# A minibinder for an Actinomyces helix-turn-helix DNA binding domain protein

Target sequence: MSDTTPQDTSPQNPGASTDPAKSTNPHDDADPGGGRVWSRPRPTPEQLRDKAARYLKLIDEDREIARLLGLGLSPQQAAERTGAEVRTARTIAQDLAAGEEVRPVTPEELGWRRAVGQISTEEMMKRLRTWPYTFGRIRGYDFWERGSWDDVDSLHSDHFLSREEYHELRVIADSMPHPPDDPMPWEKKHQQQ

Starting design, a minibinder of 63 residues: MSAYEIVFRELRRAPAAGESAEVVSDLYDRFLELVGDDRSLNDDRRHARAIVEKYLEYLRAQQ

A model of the two together, with the target as the first chain:
């Protein structure tokens, strides 16, 4: 059965099709489902580390702003100390005042931390294997409701996870409950109330 | 409206209008070219893939 990974068309896509849409190897997918050929080269490991580092810098800065605000600094002071814009610090202050967690850890962050060498593959995979995933779905035909599994899918399509790593995680995620999409226009006759 | 937005709108409209698998697949290929590796469009990429997969599966079941 299997999968080939949905690649775009497939490996990464199990849906009906359970394909790799499919992820990569040097080419991992070379040809997921249609003979299409990528026109751009895969990122090098250094390019992946640099990309991850840029994303992590944004996360780390926001967490530092939140820490400084919790110590009693004003948004202006927190922005000055971190080099951030004052508007960013004000937004974080509003989030904290509303009781929201600033930059909670996500599956994507774990993949980026591994790419820059801050955590090992074993540490990343241990956390990813046990993550309490939620799953994205179509709502009202025109809206995608996100799930935390979308982060893992993004890590794979962005080459932060190998095909083998993604496949292992997908086997686990497939066993978890998935909410149904809302009915599609060609399917429903009774949901179009 | 950008070319990307026009193609994505058509990709949502074509299955609902009953277009052929070939029309929908061509729109999807065009959509993927326009999305490229733009991370800010990841939700749309997932949305489009789900629509296309479900529609093509529906069409296969009609045969």
């Amino acid at each position: 059965m299997s999968d080939t990974t949905p690649q775009d068309t497939s490996p990464q896509n199990p849906g009906a099709s359970t394909d790799p849409a499919k992820s990569t190897n040097p080419h991992d997918d070379a040809d997921p489902g249609g003979g299409r050929v990528w026109s751009r080269p895969r990122p090098t490991p250094e390019q992946l580390r640099d990309k991850a580092a840029r994303y992590l810098k944004l996360i780390d800065e926001d967490r530092e702003i939140a820490r400084l605000l919790g110590l009693g600094l004003s948004p202006q002071q927190a922005a000055e100390r971190t080099g951030a814009e004052v508007r960013t610090a004000r937004t974080i202050a509003q989030d904290l005042a509303a009781g929201e967690e600033v930059r909670p850890v996500t599956p994507e962050e774990l993949g980026w931390r591994r790419a820059v060498g801050q955590i090992s593959t074993e540490e990343m995979m241990k956390r990813l294997r046990t993550w309490p995933y939620t799953f994205g779905r179509i709502r009202g035909y025109d809206f995608w409701e996100r799930g935390s599994w979308d982060d893992v899918d993004s890590l794979h399509s962005d080459h932060f996870l190998s095909r083998e790593e993604y496949h292992e995680l997908r086997v686990i995620a497939d066993s978890m409950p998935h909410p149904p999409d809302d009915p599609m226009p060609w399917e429903k006759k009774h949901q179009q109330q | 409206m950008s070319a990307y937005e026009i193609v994505f709108r058509e990709l949502r409209r074509a299955p609902a209008a009953g277009e052929s698998a070939e029309v929908v697949s061509d729109l999807y290929d065009r959509f993927l070219e326009l999305v490229g590796d733009d991370r800010s469009l990841n939700d749309d990429r997932r949305h489009a893939r789900a629509i296309v997969e479900k529609y093509l599966e529906y069409l296969r079941a009609q045969q």

All structures and outcomes here come from computation, and none is an experimental measurement.

## The binder's loop and third helix

Do the binder replacements R39E and E57I reduce its predicted affinity for the target?

Result: Yes, they reduce it greatly. In the binder's loop, R39 rests against target Y55 and forms a salt bridge with target E108. In a shifted pose, E39 instead pairs with target K51 and hydrogen-bonds to target Y55, but sits near the like charge of target D158. Position 57 makes no steady contact either way. The charge reversal is a plausible cause, though it is not isolated. The starting design remains the parent sequence, the best so far, on which each candidate is built.

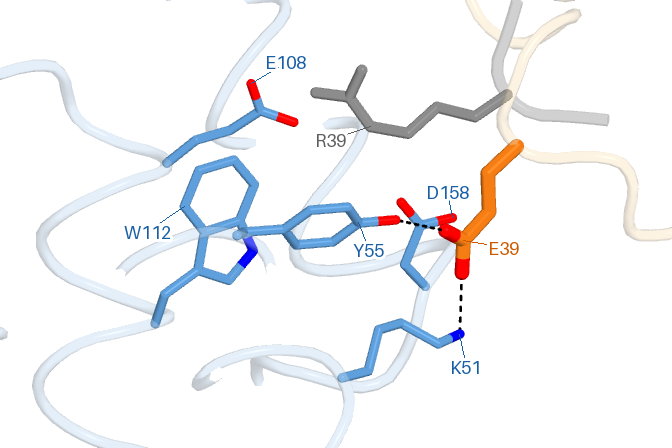
R39E is shown with target K51, Y55, E108 and D158, with the old side chain gray, the new one orange and target residues blue. Throughout, dashed lines are the polar contacts of just the one model drawn; some don't hold up in repeat predictions, and the text doesn't count them.

How does predicted affinity change with R39I and Y58G?

Result: It falls steeply. Isoleucine cannot form the salt bridge with target E108, and glycine removes the third-helix ring that lies against target W186. Glycine also tends to destabilize helices. The candidate cannot be placed reliably on the target, and either replacement could be responsible.

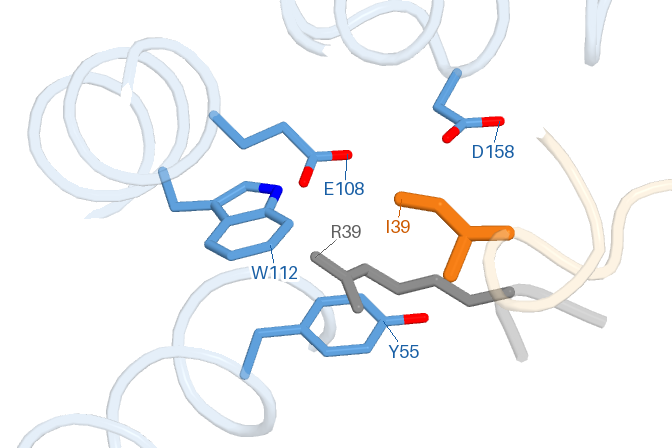
R39I is shown with target Y55, E108, W112 and D158.

Does Y55F hurt the binder's predicted binding?

Result: Yes, it hurts it badly. Binder Y55, in the third helix, leans on target W186, and phenylalanine keeps that contact in a shifted pose. Only a hydroxyl is removed, so that group appears to matter, but the contacts do not reveal why.

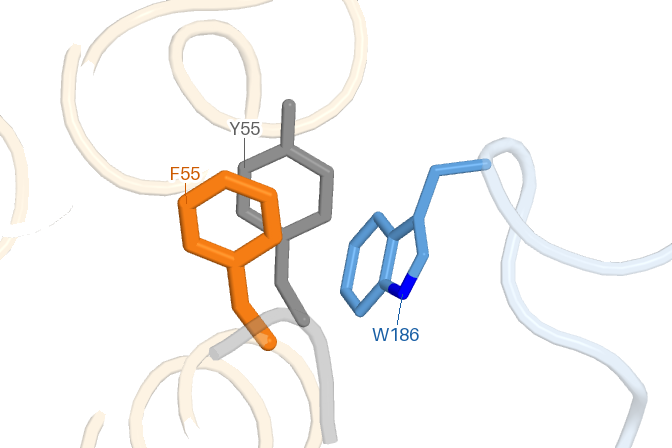
Y55F is shown with target W186.

How does modelled binding shift, if at all, with E53D and K54R?

Result: It shifts sharply downward. Binder E53 has no steady partner, while its neighbor K54 lies against target D181 and M184 and forms a salt bridge with D181. Both replacements preserve charge, yet no dependable pose emerges. Arginine's broader tip may fit poorly, or aspartate may weaken the helix.

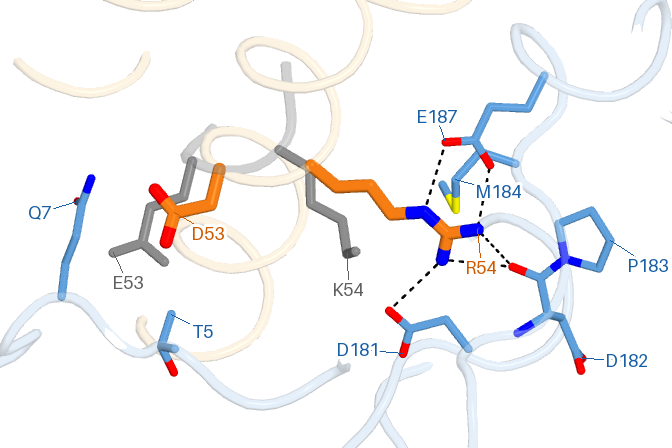
K54R and E53D are shown with target D181, P183, M184 and E187.

Is the candidate with D26E and K54R predicted to bind less or more avidly than the parent sequence?

Result: Much less avidly. Binder D26, in the second helix, has no lasting contact with the target, and again the binding position is uncertain. K54R is common to this candidate and the previous one, which suggests that the site at target D181 needs lysine's shape as well as its charge. K54R is never tested alone, however.

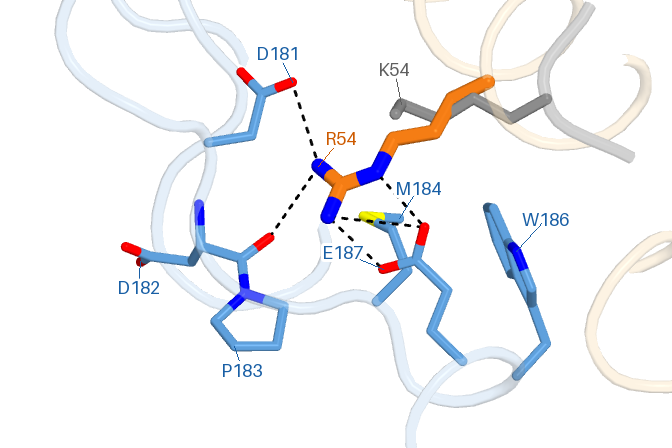
K54R is shown with target D181, M184, W186 and E187.

## The first helix and the loop

Does A16F reduce the binder's predicted affinity?

Result: Yes, by a wide margin. Binder A16, in the first helix, sets its methyl group against target P185. With phenylalanine there, the model finds no convincing arrangement of the complex. Aromatic rings often stack well on proline, but this spot probably lacks the room.

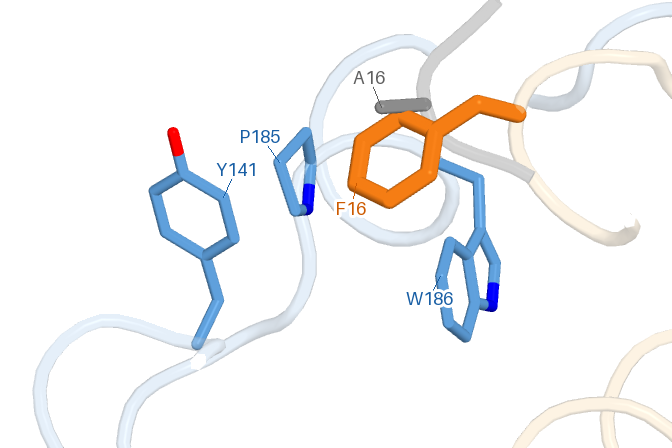
A16F is shown with target Y141, P185 and W186.

What happens to predicted affinity with R39K?

Result: It holds about steady. Lysine gives up arginine's contact with target Y55, but keeps the salt bridge to target E108 and adds one to target D158. The pose shifts, and binder D37 settles against target R40. Together with the earlier candidates, this suggests that positive charge is what counts at position 39. The parent sequence keeps R39.

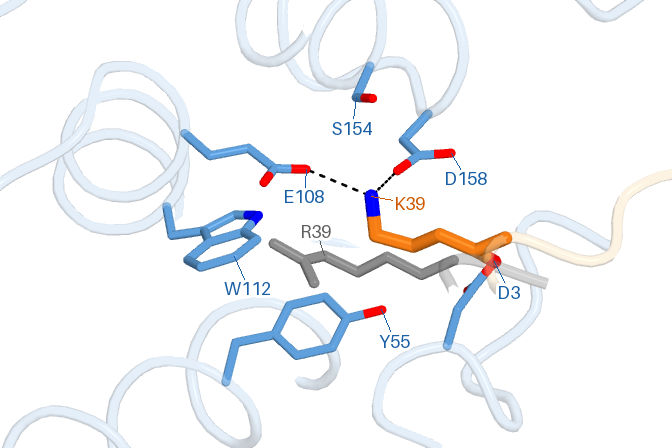
R39K is shown with target Y55, E108, W112 and D158.

Do R12G and Y55F hurt predicted binding?

Result: Yes, severely. Binder R12 makes a backbone hydrogen bond to target Y141 and a salt bridge with target D142, whereas glycine only grazes target Y141 and P185. Binder F55 still meets target W186, but the pose moves and binder A16 leaves target P185. Since Y55F alone causes a large predicted loss, the cost of R12G is unknown.

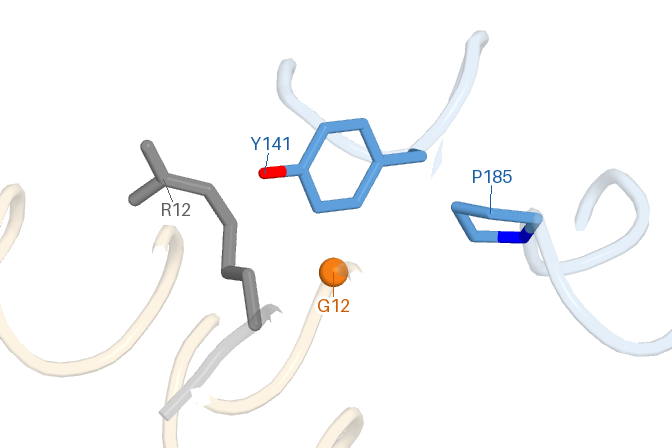
R12G is shown with target Y141 and P185, with the old binder laid onto the new pose.

## The second and third helices and the loop between them

Which way, if any, does computed binding move with N42H and K54F?

Result: It moves far downward. Binder N42 only brushes target S154. Phenylalanine at binder position 54 could in principle pack against target M184, but it cannot pair with target D181. No trustworthy pose is found. This fits a need for lysine at 54, although N42H may contribute.

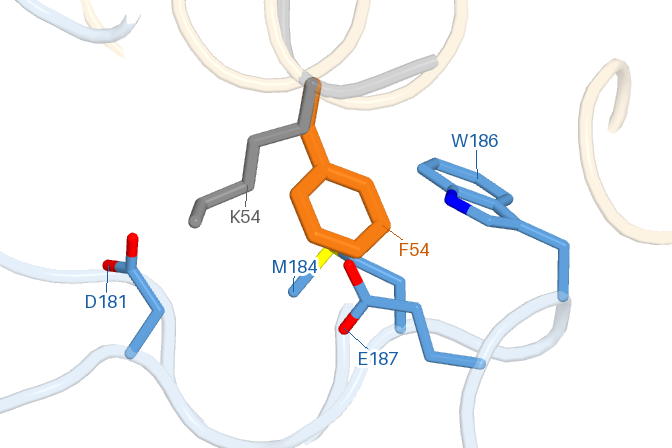
K54F is shown with target D181, M184, W186 and E187, with the candidate laid onto the earlier design's pose.

Is the candidate with D37E and Y55Q expected to bind less or more avidly than the parent sequence?

Result: Less avidly. In the binder's loop, the longer E37 keeps the salt bridge to target R40 and adds packing against it. Binder Q55 still touches target W186 and gains a hydrogen bond to target Y141. However, the pose shifts, separating binder A16 from target P185 and binder H47 from target I138. Those nonpolar contacts may be worth more than the new ones.

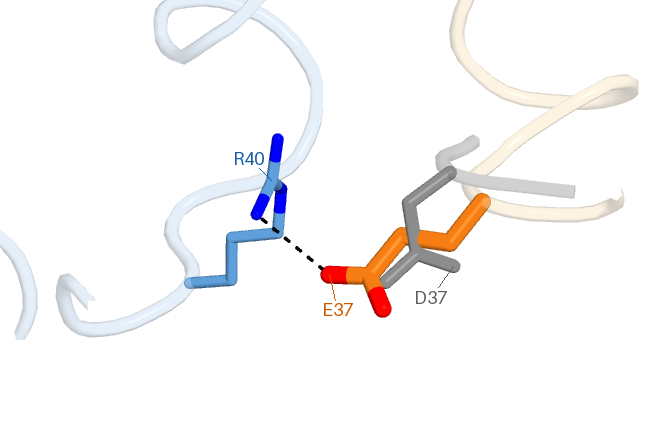
D37E is shown with target R40.

Do L32R and Y58H reduce the binder's predicted affinity?

Result: No, they raise it. In the second helix, binder L32 skims target R36, while arginine lightly touches target D31, G33, G34 and V37. A positive charge may be more welcome near that aspartate. Binder H58 preserves the contact with target W186 using a smaller ring. As the pose adjusts, binder Y28 gains packing and a hydrogen bond with target D31. Neither replacement can claim the credit alone, and both enter the parent sequence.

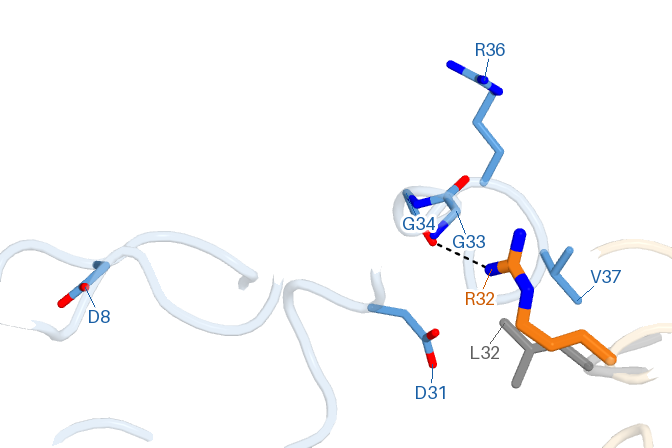
L32R is shown with target D31, G33, G34, R36 and V37.

How does predicted affinity respond to R12H together with R32L, which restores the original leucine?

Result: It stays about level. Binder H12 keeps the backbone hydrogen bond to target Y141 and the packing against target Y141 and D142, but loses the salt bridge. Binder L32 has no steady contact, and in the shifted pose binder Y28 and E53 part from target D31 and P32, respectively. Neither arginine seems essential, unless the two effects cancel. The parent sequence is unchanged.

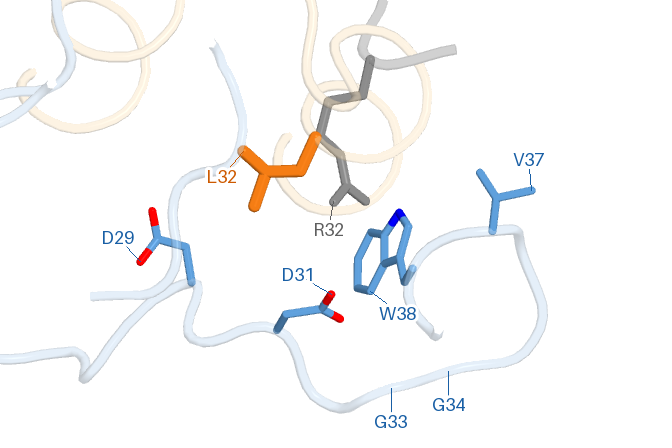
R32L is shown with target D29, D31, G33, G34 and V37.

Do A16L and H47N hurt modelled binding?

Result: Yes, they hurt it. Binder L16 reaches target Y141 as well as P185. In the third helix, binder H47 nestles among target I138, D142, F143 and W144 and hydrogen-bonds to the backbone of target Y141. Asparagine keeps that bond and the D142 contact but loses the three hydrophobic partners, and the pose shifts. The missing ring is a likely cause, though extra bulk at position 16 may also cost something.

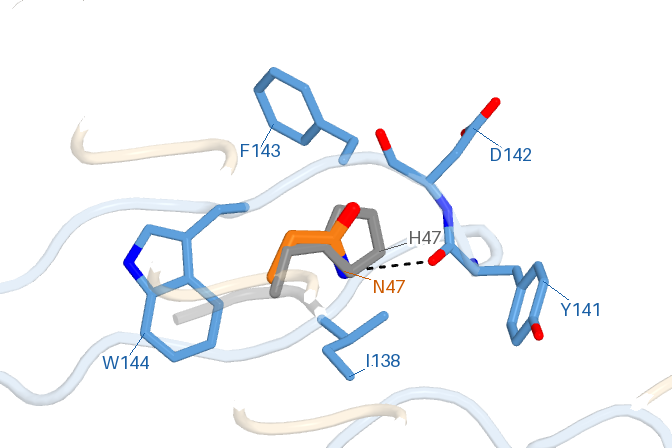
H47N is shown with target I138, Y141, D142, F143 and W144.

Does predicted binding shift with R46H, and if so, how?

Result: It shifts upward. Like arginine, histidine at this third-helix position lies against target W144 and D150 and hydrogen-bonds to target S154 and the D150 backbone. The differences appear elsewhere as the pose adjusts. Binder D37 pairs with target K51, binder R45 takes over from R39 in pairing with target D158, and binder A50 reaches target W144. The compact ring may let the helix seat better. R46H joins the parent sequence.

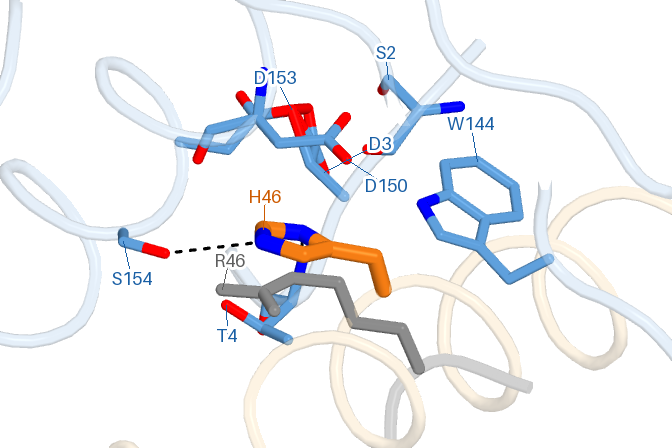
R46H is shown with target W144, D150, D153 and S154.

Are L34F and Y55Q predicted to make the binder hold the target less or more avidly than the parent sequence does?

Result: Far less avidly. Binder position 34, in the second helix, makes no steady contact with either side chain. Binder Q55 stays against target W186, but the pose shifts and binder A16 again loses target P185. L34F could disturb the binder's own fold, yet every candidate lacking the binder's Y55 scores poorly, which points to a preference for tyrosine.

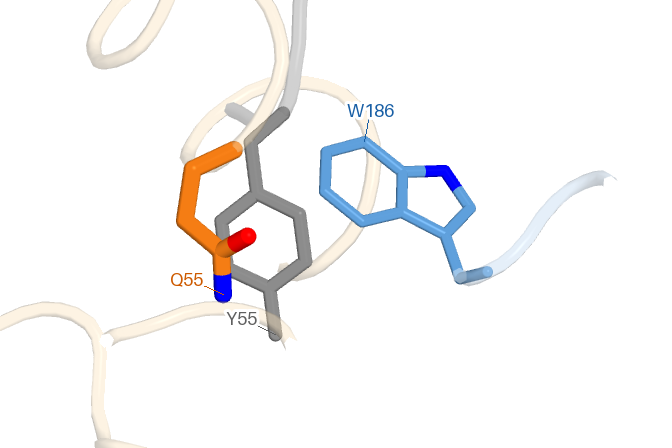
Y55Q is shown with target W186.

## The first and third helices

Do R12L and A50R reduce predicted affinity for the target?

Result: No, they increase it. Binder L12 gives up the salt bridge with target D142, but keeps the backbone hydrogen bond to target Y141 and packs against that residue. Binder R50 retains alanine's contacts with target I138 and W144, then reaches farther to form a salt bridge with target D181 and a hydrogen bond to the target G136 backbone. Arginine's long stem and charged tip seem well matched to this mixed surface. In the adjusted pose, binder A16 also meets target Y141. The two replacements are not tested separately, and both pass into the parent sequence.

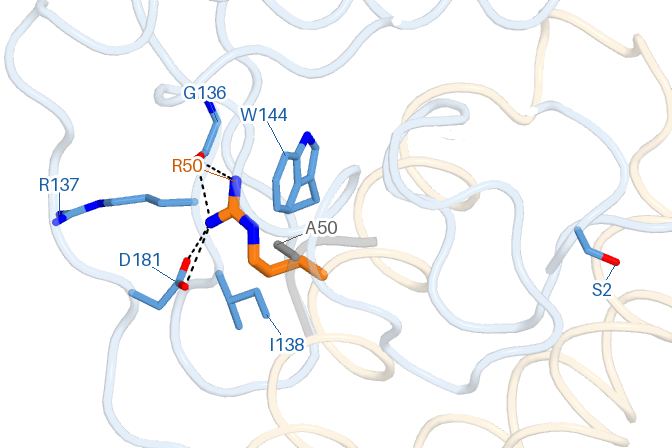
A50R is shown with target G136, R137, I138, W144 and D181.

What change in predicted affinity follows from P15E and E53W?

Result: It drops heavily. In the parent sequence, binder P15 rests on target W186 and binder E53 on target P32. The candidate adopts a different pose, in which binder E15 has no steady partner and binder W53 lies against target D62, T91 and I92 and hydrogen-bonds to target D95. Losing the proline's packing or adding a bulky ring could each upset the original fit. Neither replacement is kept.

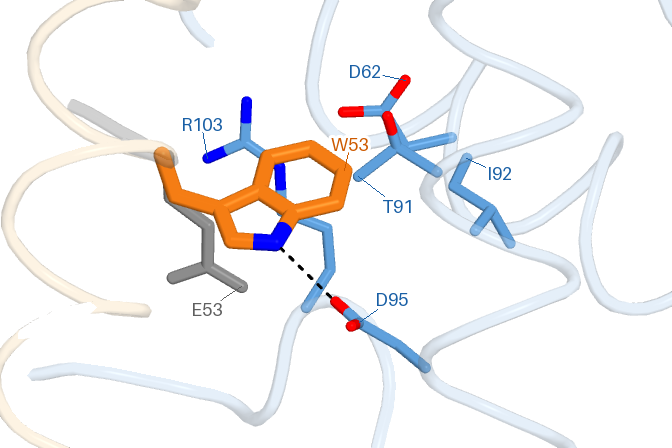
E53W is shown with target D62, T91, I92, D95 and R103, with the old binder laid onto the new pose.

## The assembled interface

The best design carries R12L, L32R, R46H, A50R and Y58H. Its modelled interface is confident, and it is predicted to bind far better than the starting design.

Final sequence: MSAYEIVFRELLRAPAAGESAEVVSDLYDRFRELVGDDRSLNDDRHHARRIVEKYLEHLRAQQ

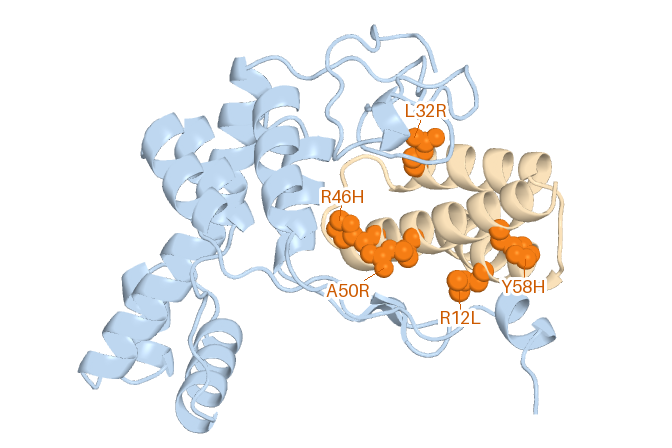
The final complex is shown with the target pale blue, the binder pale orange and side chains that differ from the start as orange spheres.

The predictions favor a binder whose third helix carries most of the interface. They favor histidine at binder positions 46 and 47, where the rings combine hydrogen bonds with packing around target W144. Nearby, binder R50 and K54 both pair with target D181, and R50 also covers target I138.

Target W186 is best met by binder P15, Y55 and H58, with tyrosine preferred at 55 over both alternatives tried. A small alanine at binder position 16 suits target P185. Binder position 12 needs no charge, since leucine serves there while keeping the backbone hydrogen bond to target Y141. Position 39 favors arginine or lysine facing target E108. Binder Y28 and R32 add contacts with target D31, though these appear less critical.

The clearest things to avoid, according to the predictions, are phenylalanine at binder positions 16 and 55, each damaging alone. Paired replacements also argue, less firmly, against removing the positive charge at 39, replacing K54, stripping the rings from 47 or 58, and combining glutamate at 15 with tryptophan at 53.